User: The target is the regulatory protein RecX from Herbaspirillum seropedicae: MPRPPISLKARALKYLSSREHSRLELARKLAPYAQEGDDIEALLQWLEQSRFLSQERFSESLVHRRAARYGNQRILSELHGHGIEGEAIADLKADLAAGEAERAAQVLRRKFTAPPADAETRAKQMRFLQQRGFSHRSIREAFQTAWLDEDDPS

The starting design is a 73-residue minibinder: SRRRRLRRFVRRFRRRWRRRGGGDEADEEEALAEGLVLYRHERSGRADAAPSLEEFFRRYPYFREFFERELAE

Backbone model:
């Protein structure tokens, strides 16, 4: 018998072996390879029931990859693009909200070695953080705390 | 890169699999992929998939030796 090409299931597992995927992302990756008789939705359902595929693990992985550089608006927007929103991520949203100011402060410390010397520089740094999706409140708090230890002559 | 390392690993596995009487068939590709997912979950501390990696090794004993030797780094 001739050898068939890799099955859609084997391909899905191959993608998942490298990293977590969202359900939507995996569906899009599988679509070009689906043959007549393949049922992508049934496969995705089985992968989730078997826990090979997990929206929760994907969301946690994405946050882990983004949190050091981006604010909550960007992270939640990216999750929304993967079809992940609402009550399913409520705990994750709460954790992100609680930590955003400290994460913004860490970005400032990493990017800029000292407090801004003038108002123009401060405004540019604020816009930089804003473009990365940090809230105005988190940015204000970050400037209050980012260089406290570096300003201490001890 | 990680993808290049994985591709090299898969190629080495397929060669060893053939020597042990296994083939390069679709069923074997699927089993390899399943084992790699389970192995990743074990290493990440997220081992909640069914079957577990240990159950997988019981079903496919050859994979245990290969995974423990080649991926124990």
């Amino acid at each position: 018998m001739p050898r068939p090409p890799i099955s859609l299931k084997a391909r899905a597992l191959k993608y998942l072996s490298s990293r977590e995927h969202s359900r939507l992302e995996l569906a899009r990756k599988l679509a070009p390879y689906a043959q007549e008789g393949d049922d992508i939705e049934a496969l995705l359902q089985w992968l989730e029931q078997s826990r090979f595929l997990s929206q929760e693990r994907f969301s946690e992985s994405l946050v882990h990859r983004r949190a050091a550089r981006y604010g909550n608006q960007r992270i939640l927007s990216e999750l929304h693009g993967h079809g992940i929103e609402g009550e399913a991520i409520a705990d994750l949203k709460a954790d992100l909200a609680a930590g955003e100011a400290e994460r913004a402060a860490q970005v400032l410390r990493r990017k800029f070695t000292a407090p801004p010397a003038d108002a123009e520089t401060r405004a540019k740094q604020m816009r930089f953080l804003q473009q990365r999706g940090f809230s105005h409140r988190s940015i204000r708090e970050a400037f209050q705390t980012a260089w406290l230890d570096e300003d201490d002559p001890s | 890169s990680r993808r290049r390392r994985l591709r090299r690993f898969v190629r080495r596995f397929r060669r060893r699999w053939r020597r042990r009487g296994g083939g390069d068939e679709a069923d074997e590709e699927e089993a390899l992929a399943e084992g790699l997912v389970l192995y990743r979950h074990e290493r990440s501390g997220r081992a909640d998939a069914a079957p577990s990696l240990e159950e997988f090794f019981r079903r496919y004993p050859y994979f245990r030796e290969f995974f423990e030797r080649e991926l124990a780094e």

How does it sit on the target?

Expert: Mainly along its second helix. Binder Ala33, Val37 and Leu38 cover a hydrophobic patch formed by target Leu13, Leu16 and Phe52. Salt bridges surround it: binder Glu30, Arg40, Arg46 and Asp48 pair with target Lys9, Glu20, Glu60 and Arg57, respectively. All structures and outcomes here are computed, not measured. Each mutant is built from and compared with the incumbent, the best design so far.

User: Does changing Arg2 to Gln, Ala33 to Ile and Leu38 to Met weaken or strengthen the binder's grip?

Expert: It is predicted to weaken it greatly. In the incumbent, Ala33 rests against target Leu13 and Lys14, Leu38 meets target Phe52, and Arg2 has no lasting contact. The mutant has no reliable placement. Isoleucine may crowd a tight spot, but no replacement is isolated.

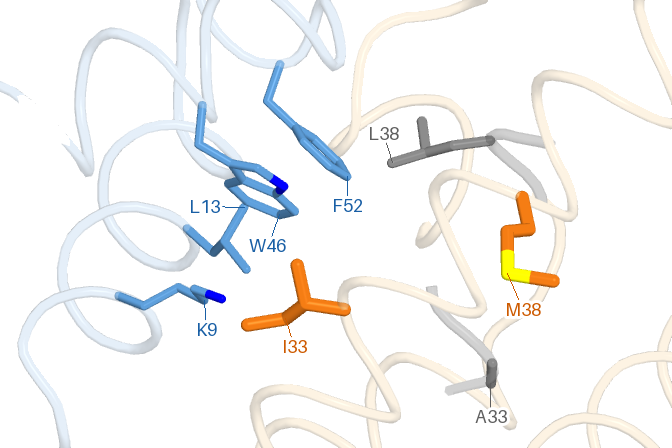
Ala33 to Ile and Leu38 to Met, with the old binder overlaid on the new pose, old side chains gray, new ones orange, and target Lys9, Leu13, Trp46 and Phe52 blue. Throughout, dashed lines are the polar contacts of just the one model drawn; the text follows the consensus of the predictions, so the two can differ.

User: Is Arg40 to His likely to hurt the interaction?

Expert: Yes, badly, by prediction. Arg40 hydrogen-bonds to the backbone of target Leu16 and Ser17, lies against Arg19 and pairs with Glu20. Histidine, shorter and mostly neutral, probably cannot span these partners, and no convincing complex forms.

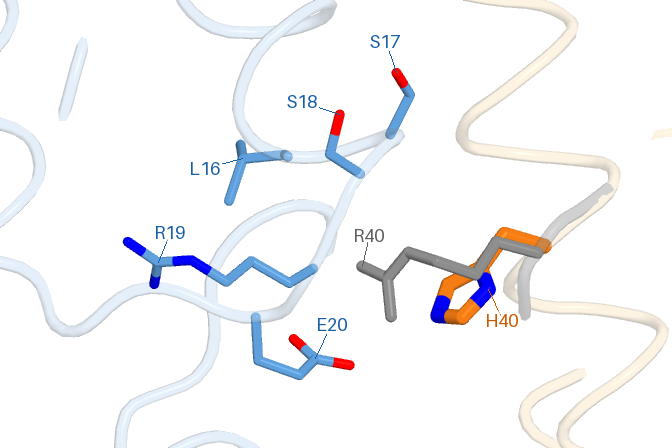
Arg40 to His beside target Leu16 through Glu20.

User: Is Leu38 to Ile an upgrade over the incumbent?

Expert: No, it is modelled as a sideways move and is not kept. Isoleucine only grazes target Phe52, and binder Val37 loses target Leu13. New salt bridges from binder Glu29 and Glu34 to target Lys14 and Lys9 may compensate.

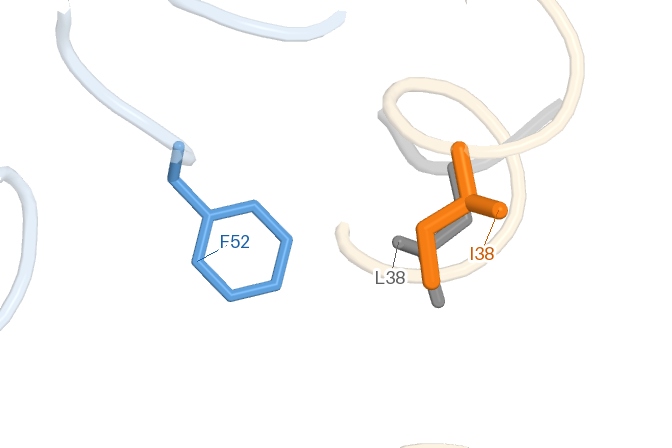
Leu38 to Ile beside target Phe52.

User: Val37 to Ala, Arg46 to Tyr and Asp48 to Glu: worth it?

Expert: Probably not; binding is predicted to fall. Alanine keeps target Ser17 and Phe52 but no longer reaches Leu13 or Leu16. Tyrosine trades the salt bridge with target Glu60 for a hydrogen bond, and glutamate pairs with target Arg51 instead of Arg57. Any of these could contribute.

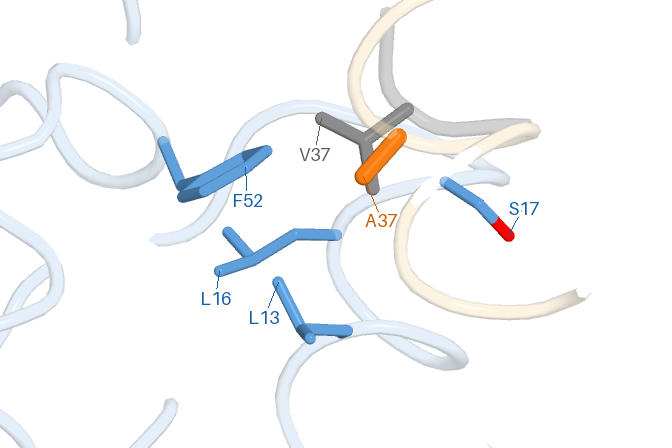
Val37 to Ala among target Leu13, Leu16, Ser17 and Phe52.

User: What would you expect from Glu30 to Trp, Arg40 to Tyr and Arg46 to Tyr?

Expert: Expect much weaker binding. Neutral aromatics replace the charged partners of target Lys9, Glu20 and Glu60, which plausibly explains why the binder finds no settled position.

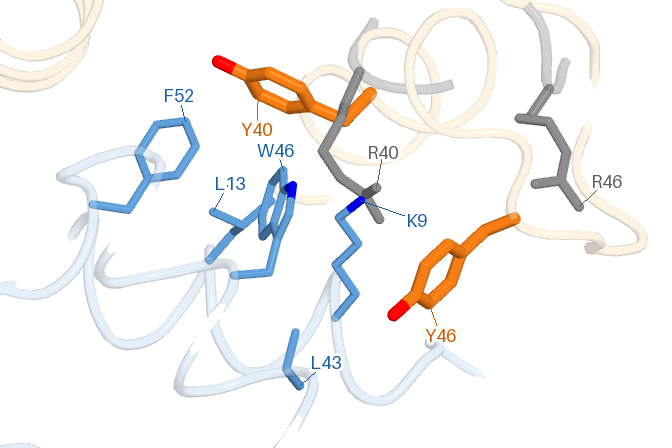
Arg40 to Tyr and Arg46 to Tyr, with the old binder overlaid on the new pose, near target Lys9, Leu13, Leu43, Trp46 and Phe52.

User: With Val37 to Ala, Arg46 to Tyr and Ala50 to Asp, is the binder tighter or looser?

Expert: Neither; predicted affinity roughly matches the incumbent, which stays. Alanine again gives up target Leu13 and Leu16, and tyrosine touches target Arg57 without engaging Glu60. Asp50 keeps the backbone pairing with target Ser50 and adds hydrogen bonding to it, possibly offsetting those losses.

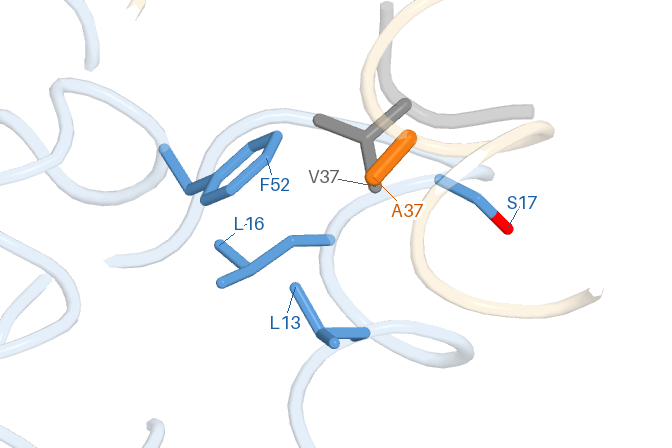
Val37 to Ala with target Leu13, Leu16, Ser17 and Phe52.

User: Does Asp48 to Glu alone weaken or strengthen the grip?

Expert: It weakens it sharply in the prediction. Aspartate lies against target Arg51 and pairs with Arg57, whereas the mutant cannot be placed with confidence. The charge is unchanged, and the contacts do not explain so large an effect.

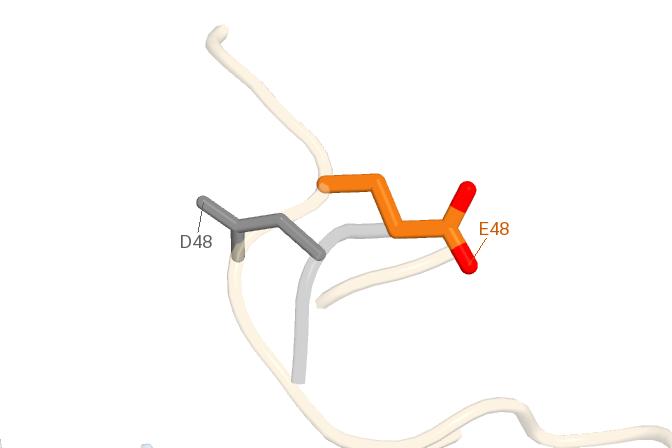
Asp48 to Glu, with the old binder overlaid on the new pose and no target residue near enough to draw.

User: Is combining Leu36 to Ala, Ala47 to Pro and Asp48 to Glu likely to hurt?

Expert: No, it is predicted to help, and this mutant becomes the incumbent. Position 36 still only brushes target Ser17, position 47 still has no stable contact, and Glu48 loses aspartate's partners. The gains lie elsewhere: binder His41 and the Ala49 backbone reach target Arg57, and binder Pro51 meets target Arg51. Proline restricts the backbone and might reposition the start of the third helix, but the credit belongs to the combination.

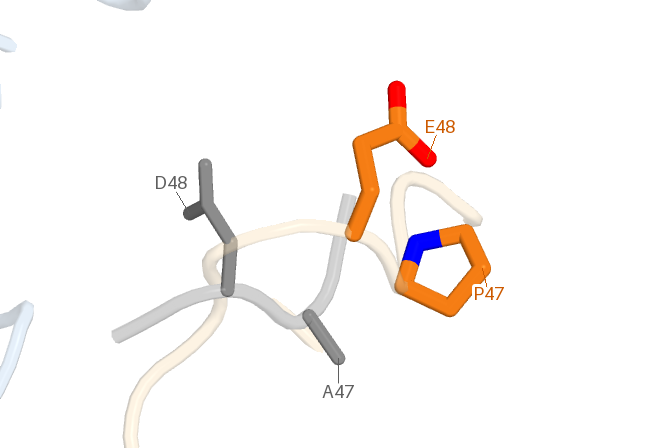
Asp48 to Glu and Ala47 to Pro, with the old binder overlaid on the new pose and no target residue near enough to draw.

User: Is Arg40 to Leu an upgrade?

Expert: No, it is a large predicted downgrade, with no dependable docking. Leucine's side chain can neither hydrogen-bond to the backbone of target Leu16 and Ser17 nor pair with Glu20.

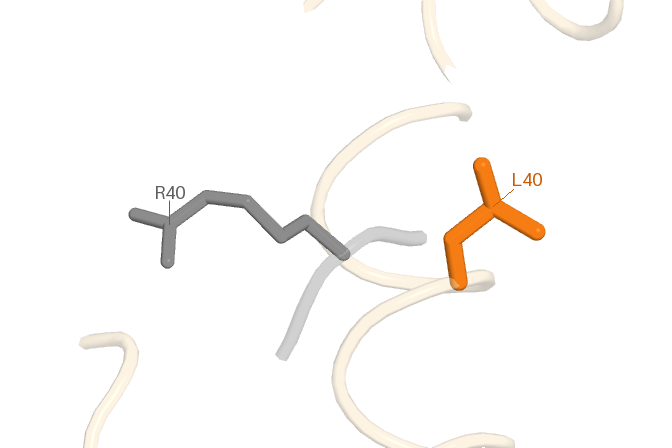
Arg40 to Leu, with the old binder overlaid on the new pose and no target residue within drawing range.

User: Is Glu30 to Asp worth making?

Expert: Probably not; computed binding falls. Glutamate lies along target Lys9 and forms a salt bridge with it, while aspartate hydrogen-bonds to target Ser7 instead. Binder Glu34 picks up the lysine, apparently without making up the difference. Reach seems to matter as well as charge.

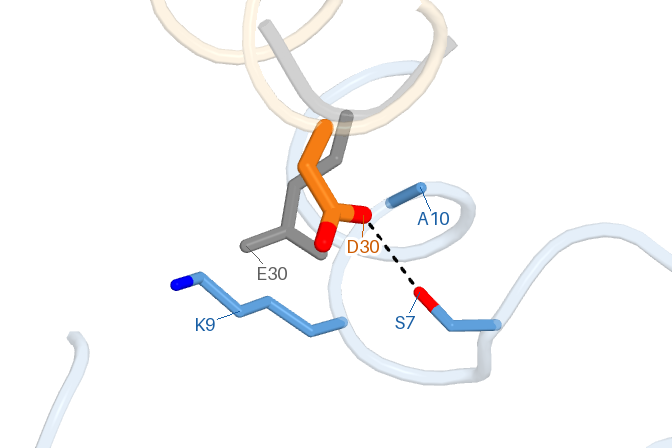
Glu30 to Asp beside target Ser7, Lys9 and Ala10.

User: What should I expect from Glu25 to Asp, Glu30 to Ile and Pro51 to Glu?

Expert: Expect weaker binding. Position 25 shifts from target Pro4 to Arg3. Isoleucine touches target Lys9 and Ala10 but cannot form the salt bridge, and Glu51 gives up proline's contacts with target Arg51 and Phe52. Their separate costs are unknown.

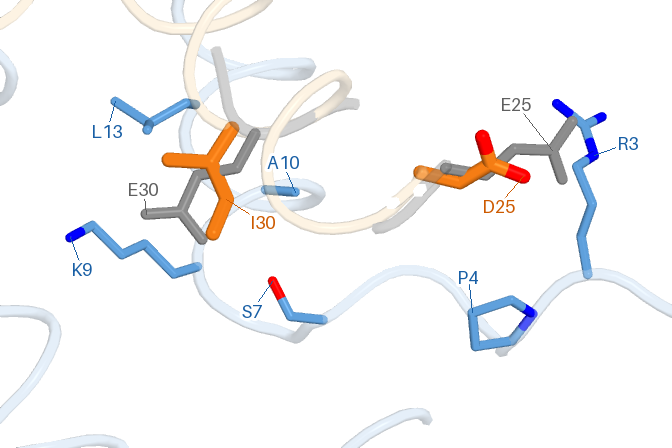
Glu30 to Ile and Glu25 to Asp with target Arg3, Pro4, Ser7, Lys9, Ala10 and Leu13.

User: Is the Ser52 to Gln mutant tighter or looser than the incumbent?

Expert: Tighter, as modelled, and it is carried forward. Serine has no consistent contact, whereas glutamine hydrogen-bonds to the backbone of target Ser50, probably thanks to its greater length. Binder His41 also gains a hydrogen bond to target Arg57, though binder Ala49 loses its own.

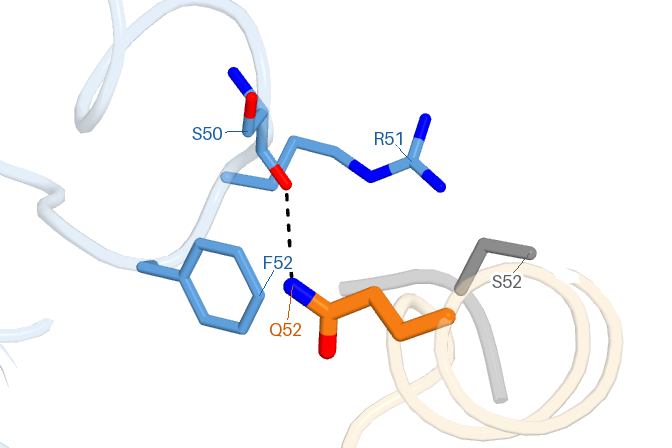
Ser52 to Gln beside target Ser50, Arg51 and Phe52.

User: Does Arg40 to Thr weaken or strengthen the grip?

Expert: It weakens the predicted grip. Threonine keeps a hydrogen bond to the backbone of target Ser17 but loses Leu16, Arg19 and Glu20. A small polar side chain appears to do only part of arginine's job.

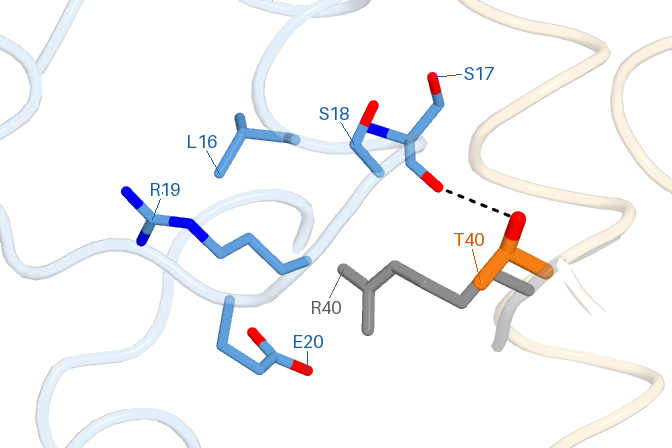
Arg40 to Thr beside target Leu16 through Glu20.

User: Are Ala33 to Ile, Glu34 to Met and Arg40 to Trp together likely to hurt?

Expert: Yes, a severe loss is expected, and no trustworthy arrangement emerges. In the incumbent, Ala33 nestles against target Ala10, Leu13 and Lys14, and Glu34 touches target Phe52. Losing Arg40's polar network could suffice, though crowding at position 33 may contribute.

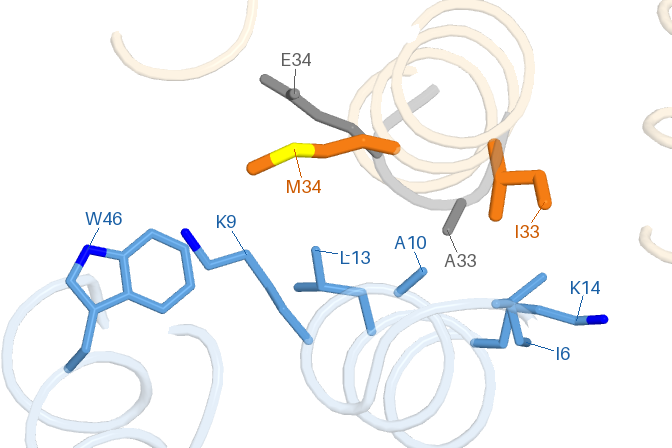
Ala33 to Ile and Glu34 to Met, with the old binder overlaid on the new pose, near target Ile6, Lys9, Ala10, Leu13, Lys14 and Trp46.

User: Is Leu38 to Ile an upgrade on the present incumbent?

Expert: Yes, a slight predicted upgrade, and it is kept. Isoleucine sits against target Phe52 as leucine does, and binder His41 now joins it, while binder Arg46 loses a salt bridge to target Glu20. The same replacement is neutral in the starting design, so its value seems to depend on its surroundings.

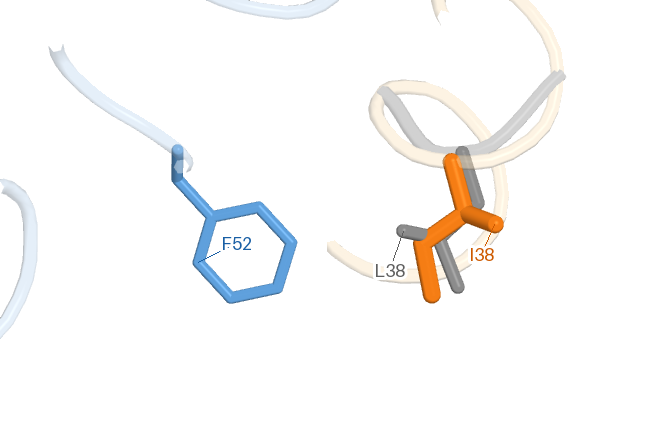
Leu38 to Ile next to target Phe52.

User: Which design is best overall?

Expert: That mutant, which is predicted to bind far better than the start. It carries Leu36 to Ala, Leu38 to Ile, Ala47 to Pro, Asp48 to Glu and Ser52 to Gln: SRRRRLRRFVRRFRRRWRRRGGGDEADEEEALAEGAVIYRHERSGRPEAAPQLEEFFRRYPYFREFFERELAE

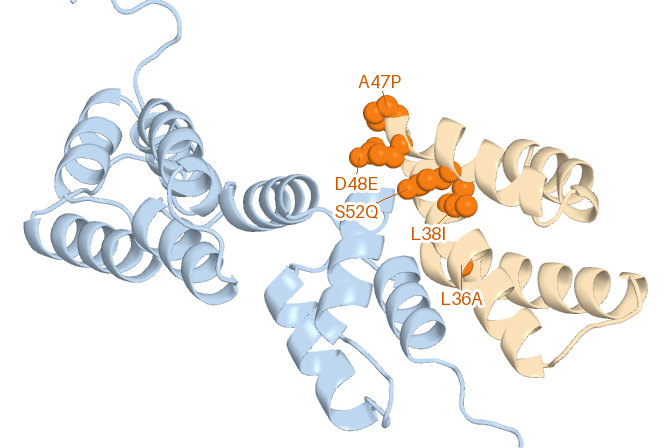
The final complex, with the target pale blue, the binder pale orange and side chains that differ from the start as orange spheres.

User: What does this target want from a binder?

Expert: The predictions favor a compact hydrophobic center: binder Ala33 against target Ala10, Leu13 and Lys14, Val37 across target Leu13, Leu16 and Phe52, and Ile38 on that same ring. Around it they favor long polar side chains. Arg40 is the clearest case, joining the target's backbone and Glu20, while Glu30 pairs with target Lys9 and Gln52 reaches the backbone of target Ser50 and Arg51.

In the final model, binder Arg46 pairs with target Glu60, and Glu48 with target Arg51 and Arg57, although Glu48 is favored only alongside Ala36 and Pro47. The predictions argue against replacing Arg40 and against shortening or neutralizing Glu30. More tentatively, since the evidence comes from combined replacements, they discourage adding bulk at position 33 or giving up Pro51.